User: A tryptophan lies on a strand of my target, a NUDIX hydrolase from Chloroflexota, within the site that a 63-residue minibinder is modelled to cover.

The target sequence is: MTVKYTRWLRSYVGHQRILQVRASGFVRNEAGQILLCRRADVMLWDVPGGTINLDESPAQGLVREVREETGLLLRPEKLIGIYSGPDFAWSYPNGDQSQILAIFFAARIVGGELQQAGHENVNVGFFDPNHLPPLLTRTRRMLADAFANRPEAAFDF

The starting binder is: SQEEERKKLEKLIEIVKQPLNADEIKKLRDAAVEVLDKQKLNPKEMKKLKKLFKAIHKKDEEQ

Structure prediction before any mutation:
């Protein structure tokens, strides 16, 4: 594994606010249940994904992150939306500051077997869309766009 | 305001120290998520919030 881009950037800029690009996935199994990963930093469920590295596309970054964290092989098929702005700020407990740019894909499971979470996530699971665990408001908004399944991708003005 | 969210955080930290049933744990978690959603906490307060979420998770496992 190459050194993650964000870790390298932090070695130069410290805790200063950066723009951090994340690719995330709306992933369902055949029963229509939603794949979620519980974040280690706040112990909350979120859509699967992670920060994009240099030399990969957003779709490649999503596939890599989900394979590493869950063992599942995804095929991204549709851009649901791109989200950022003041509502996507994130303050990390170690003092790091970011504005997240989230690139959200609908993706199909095409292989692999679900494993328990790796070092970035503590749990992985499939959830009934009518009984989702507590989520951040930004994640609820992204999922609402995914369920709407519009032909055009969502974005912020 | 930052002050309002800091006060909410301090209250939630005191609550997690008490014995809690499953419904109370759920309400506590929901309140902590609301504080996190606002993104009004400084890094020191975010560190406390992370500890709060870990404490909530531990309580939930004990059910």

How do they meet?

Reply: All structures and binding outcomes here come from computation, not from measurement. The tryptophan is target W90, and L36 on the binder's second helix rests against it. That helix also reaches target L44, P134 and T137, while the third lies along target D41 to L44 and near P93. The binder loop between them meets the tryptophan's strand. Each trial edits the incumbent, the best design so far, and is judged against it.

User: Binder D37, on helix 2, touches target L136 and T137 and hydrogen-bonds to the backbone and side chain of T137. What happens to binding in the D37N variant?

Reply: It is predicted to go down, so the starting design stays. The variant has no reliable pose. Asparagine keeps the size but loses the charge, which may make it a poorer hydrogen-bond acceptor here.

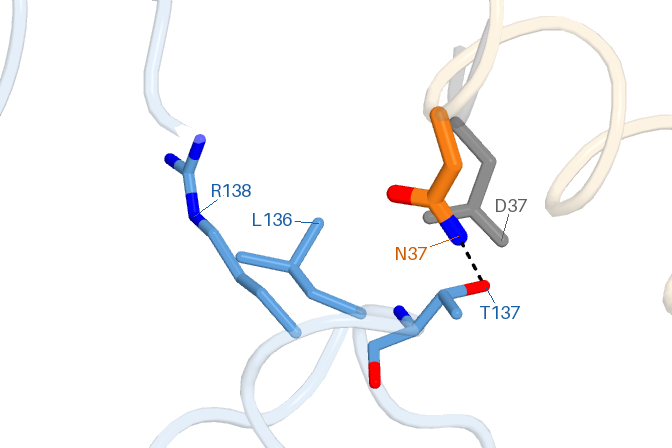
D37N beside target L136, T137 and R138, with the old side chain gray, the new one orange and target residues blue. The close-ups each come from a single predicted structure, whose polar contacts are dashed; the description keeps to bonds found in a majority of the models.

User: Does D37E, lengthening that same partner of target T137, make the association less stable?

Reply: No, predicted stability is about the same, and the edit is not kept. Glutamate preserves the aspartate's contacts, suggesting that the carboxylate matters more than its reach. Elsewhere, binder Q39 gains a hydrogen bond to target S91, while binder L36 and K50 lose touch with target L136 and P93, respectively.

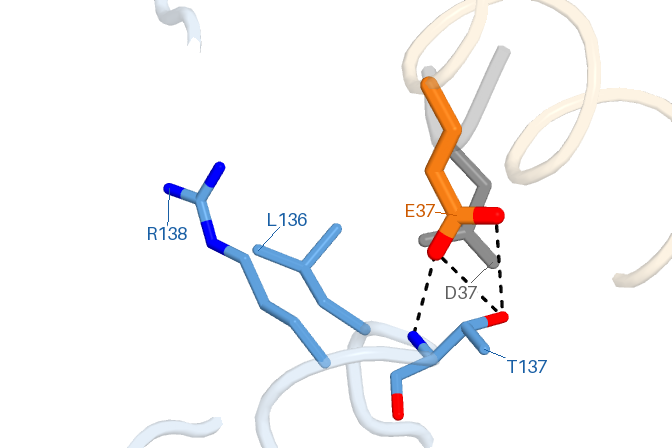
D37E beside target L136, T137 and R138.

User: Binder V33, on helix 2, sits against target L44. Would V33A be a gain or a loss for binding?

Reply: A predicted loss, so valine stays. The variant cannot be placed with confidence, but alanine is probably too short to cover the leucine.

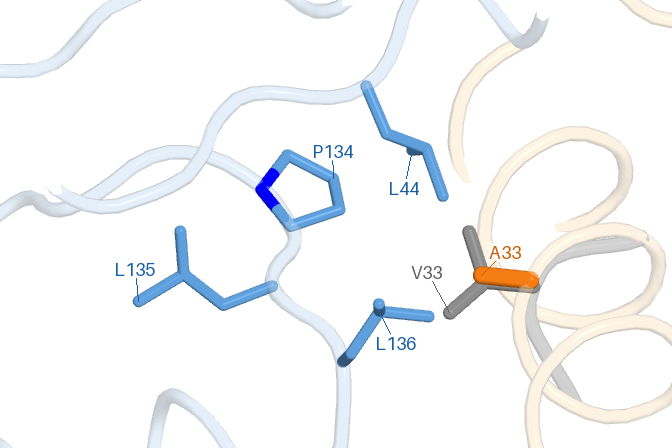
V33A with target L44, P134, L135 and L136.

User: Binder K50, on helix 3, contacts target D41 and P93. Would K50R likely compromise the binder's hold?

Reply: Unlikely; the hold is predicted to tighten, and this becomes the incumbent. Arginine keeps those contacts and adds hydrogen bonds to the backbone of target S91 and Y92. Its broad guanidinium group suits backbone carbonyls, which plausibly outweighs the losses elsewhere: binder P43 leaves target G95, and binder H57 gives up its hydrogen bond to target R38.

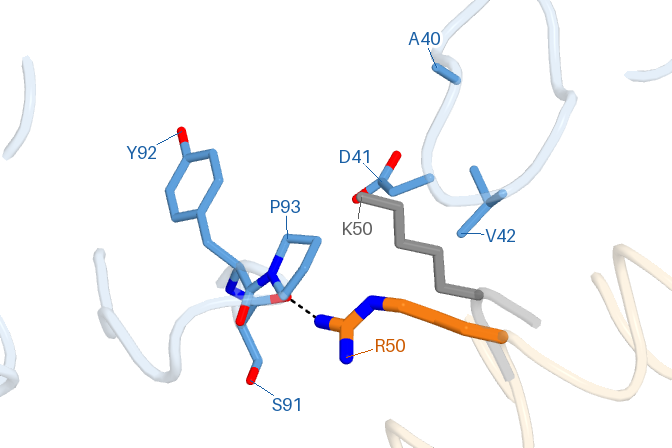
K50R with target D41, S91, Y92 and P93.

User: With binder R50 in place, V33 still meets target L44. In which direction does V33A push binding now?

Reply: Downward again in the prediction, and the edit is dropped. No dependable pose emerges. The arginine apparently does not make the valine's nonpolar contact dispensable.

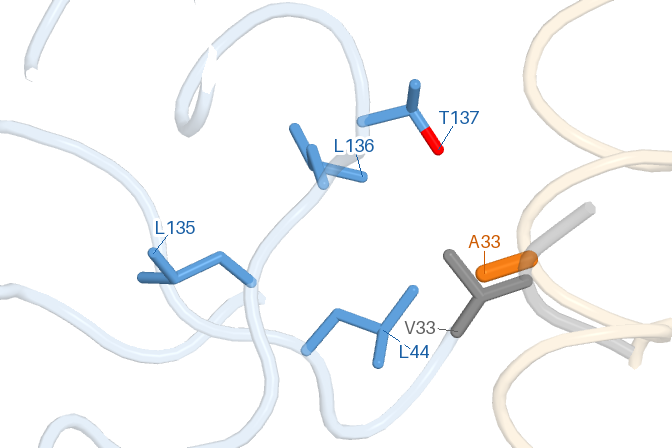
V33A with target L44, L135, L136 and T137.

User: Binder L36, on helix 2, nestles among target V42, W90 and L136. What happens to binding with L36K?

Reply: It is predicted to fall sharply, so the incumbent stands. The new contacts are uncertain, but the likely cost is putting a charge among nonpolar side chains, which cannot replace the water it would shed.

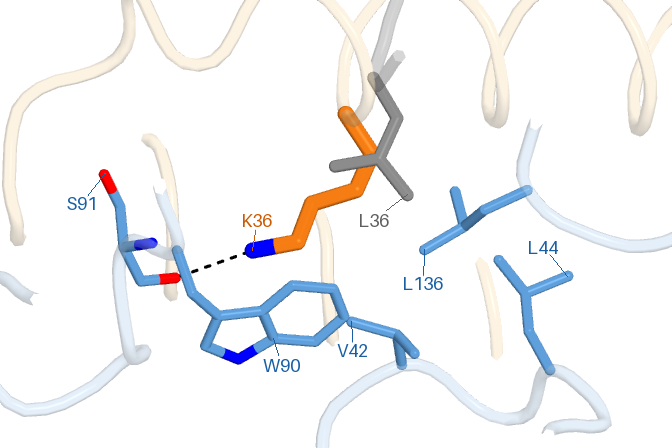
L36K among target V42, L44, W90 and L136.

User: In the incumbent, binder D37 touches target T137 and hydrogen-bonds to its backbone and side chain. Does D37Y make the association less stable?

Reply: Yes, far less stable by prediction, and aspartate stays. There is no trustworthy pose to inspect. Tyrosine lacks the carboxylate that aspartate and glutamate share, and its ring may also crowd this polar spot.

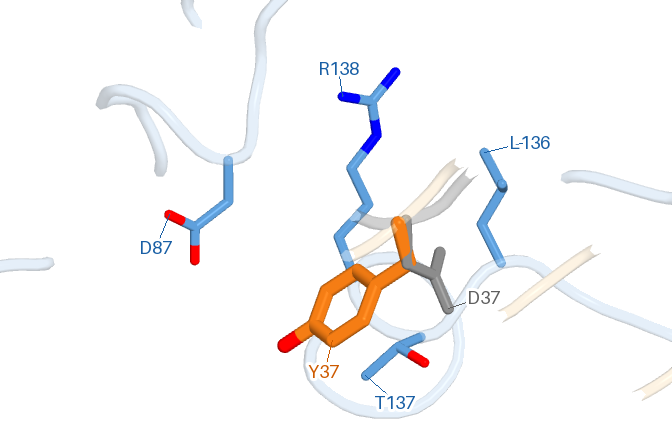
D37Y laid onto the earlier design's pose, with target D87, L136, T137 and R138.

User: Binder F53, on helix 3, lies against target V42 and L44. Would F53Y be a gain or a loss?

Reply: A computed loss, so it is not carried forward. The variant's placement is unresolved. Tyrosine adds only a hydroxyl, which may find neither room nor a hydrogen-bond partner on this greasy patch.

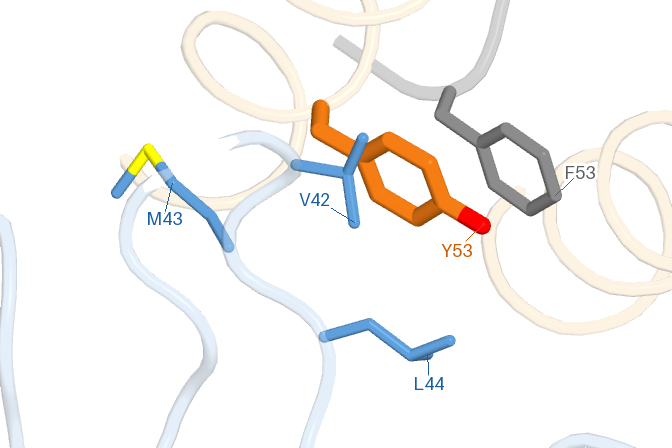
F53Y beside target V42, M43 and L44.

User: Would L36R, replacing the binder leucine that touches target V42, W90 and L136, likely compromise the hold?

Reply: Yes, the predicted hold weakens greatly, and leucine stays. No convincing arrangement appears. Although arginine can stack on tryptophan, it fares as lysine does, suggesting that this cluster favors an uncharged, hydrophobic partner.

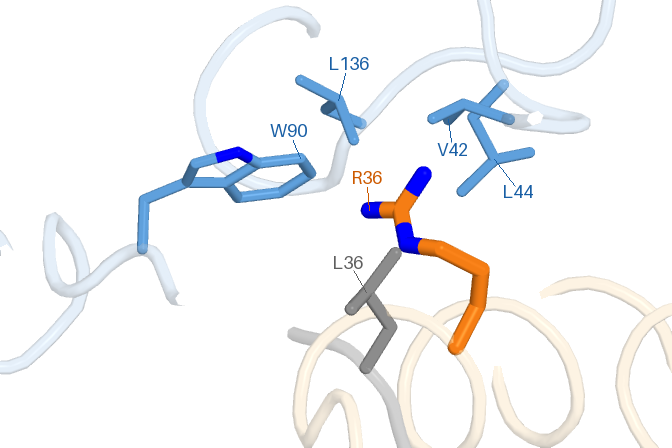
L36R among target V42, L44, W90 and L136.

User: Binder R50 contacts target D41 and P93 and hydrogen-bonds to the backbone of target S91 and Y92. In which direction does R50Y push binding?

Reply: Nowhere much; predicted binding stays put, and the incumbent keeps arginine. Tyrosine lies against target D41, V42, Y92 and P93, retaining the backbone bond to S91 but not to Y92. Broader packing may offset that loss. Both residues bond to target S91 where lysine does not, so that bond may matter more than positive charge.

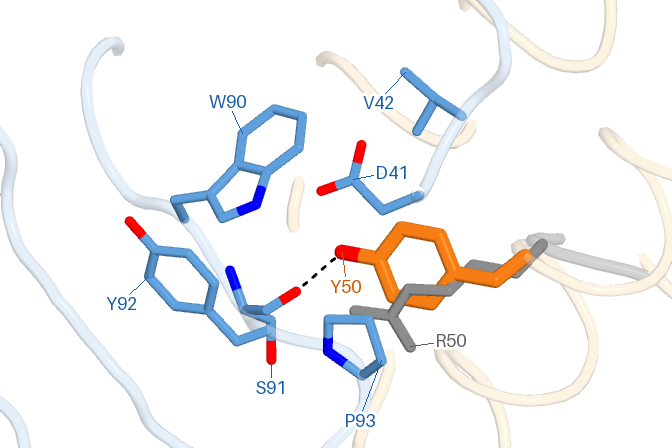
R50Y with target D41, V42, S91, Y92 and P93.

User: Binder Q39, in the loop after helix 2, touches target A89 in the incumbent. What happens to binding in the Q39H variant?

Reply: It is predicted to rise greatly, giving a new incumbent with both H39 and R50. Histidine still touches target A89 and also reaches D87. Meanwhile, binder L36 loses contact with target V42 and L136, and binder D37 loses its bond to the backbone of target T137. The compact ring may fit this edge of the site better than a flexible glutamine, though the contacts alone do not explain so large a gain.

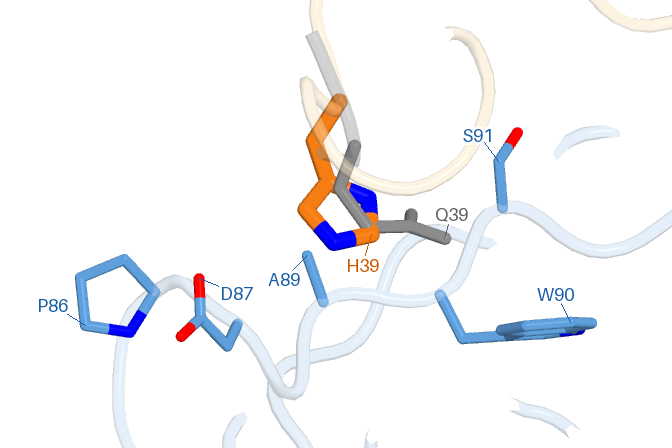
Q39H with target P86, D87, A89 and W90.

User: Binder R29, on helix 2, leans on target P134. Does R29V make the association less stable?

Reply: Yes, the modelled association is much less stable, so arginine stays. Without a reliable pose the cause is a guess: valine may be too short to reach the proline, and its branching near the backbone is less suited to a helix.

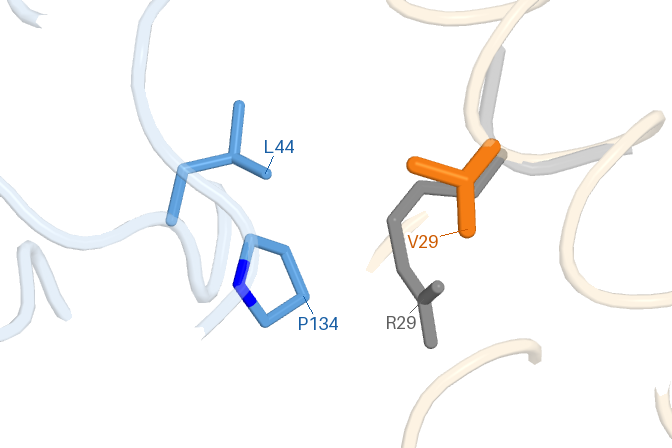
R29V laid onto the earlier design's pose, with target L44 and P134.

User: Binder D23, on helix 2, has no consistent contact with the target. Would D23E be a gain or a loss?

Reply: Neither one, as predicted, and the incumbent is unchanged. Glutamate makes no lasting contact either. Exchanging acids away from the interface presumably alters little that the target encounters.

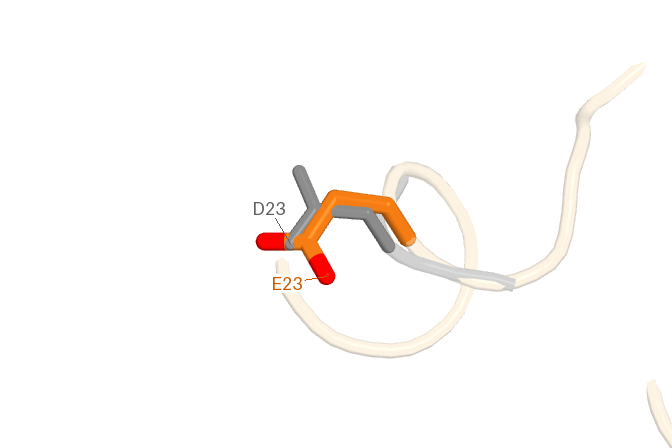
D23E, with no target residue close enough to be drawn.

User: Binder D37 now keeps just its hydrogen bond to the side chain of target T137. Would D37N likely compromise this incumbent's hold?

Reply: Yes, severely, according to the prediction, so the edit is discarded. The variant has no well-defined pose. Even with its contacts reduced, the carboxylate seems important, perhaps partly because target R138 places a positive charge nearby.

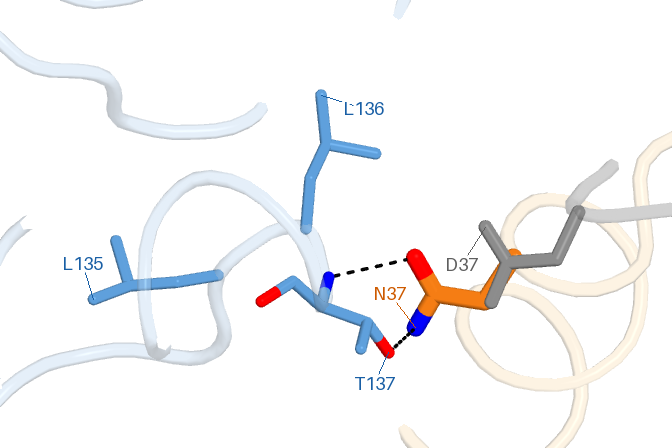
D37N beside target L135, L136 and T137.

User: Binder F53 still covers target V42 and L44. In which direction does F53Y push binding with binder H39 present?

Reply: Steeply downward in the prediction, and phenylalanine stays. Again the new contacts cannot be read with confidence, but the repeated loss supports the idea that this patch accommodates a hydroxyl poorly.

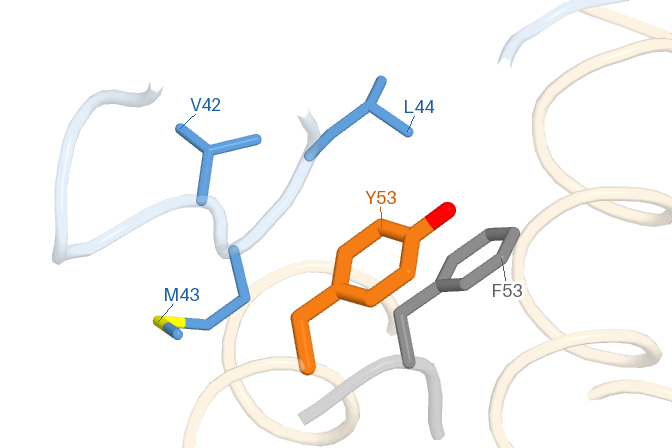
F53Y with target V42, M43 and L44.

User: Binder K40, next to H39 in the loop, makes no persistent target contact. What happens to binding with K40A?

Reply: It is predicted to go up, and the variant becomes the incumbent. Alanine has no regular target contact either, so direct packing does not explain the gain. In this design, binder H39 hydrogen-bonds to the backbone of target D87, so removing the long, charged lysine might help the loop settle.

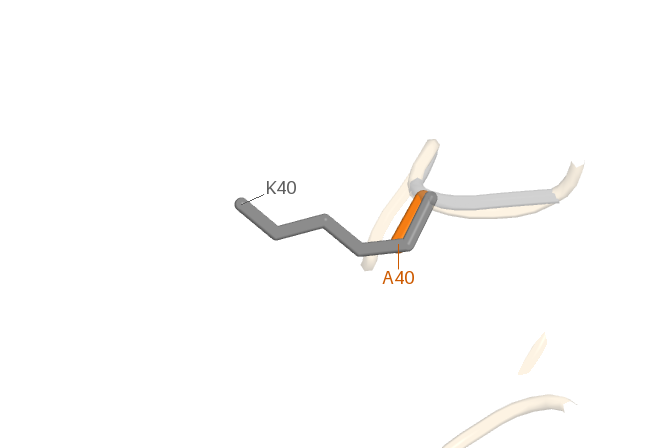
K40A, with no target residue near enough to be drawn.

User: Which design comes out best overall?

Reply: The one carrying Q39H, K40A and K50R. It is predicted to bind far better than the start, and its interface is modelled with confidence.

Its sequence is: SQEEERKKLEKLIEIVKQPLNADEIKKLRDAAVEVLDKHALNPKEMKKLRKLFKAIHKKDEEQ

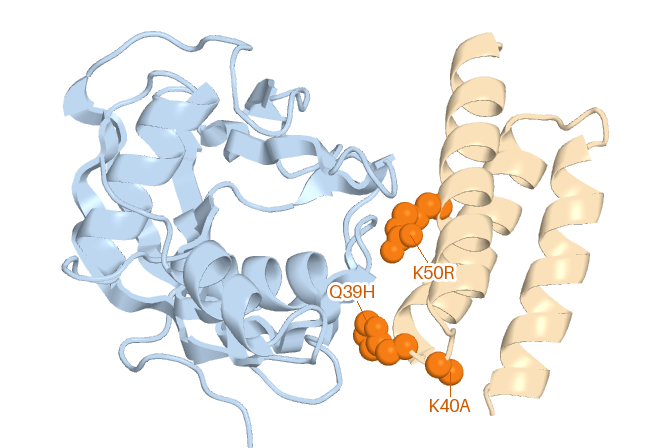
The whole final complex, with the target pale blue, the binder pale orange and the side chains changed by Q39H, K40A and K50R as orange spheres.

User: What does this target want from a binder?

Reply: The predictions favor a nonpolar center, with binder L36 on target W90, binder V33 on target L44, and binder F53 across target V42 and L44. Binder M46 and H57 also touch target S91 and M43, respectively, but no trial tests them.

Around that center, they favor a carboxylate at binder position 37 for target T137, histidine at binder position 39 for target D87 and A89, and the long binder R29 against target P134. Binder position 50 does best with a side chain that hydrogen-bonds to the backbone of target S91, whether arginine or tyrosine. Alanine is preferred to lysine at binder position 40, probably for indirect reasons.

On the binder, the predictions argue against a positive charge at 36, a hydroxyl on the ring at 53, shortening 33 to alanine or 29 to valine, and giving up the acid at 37.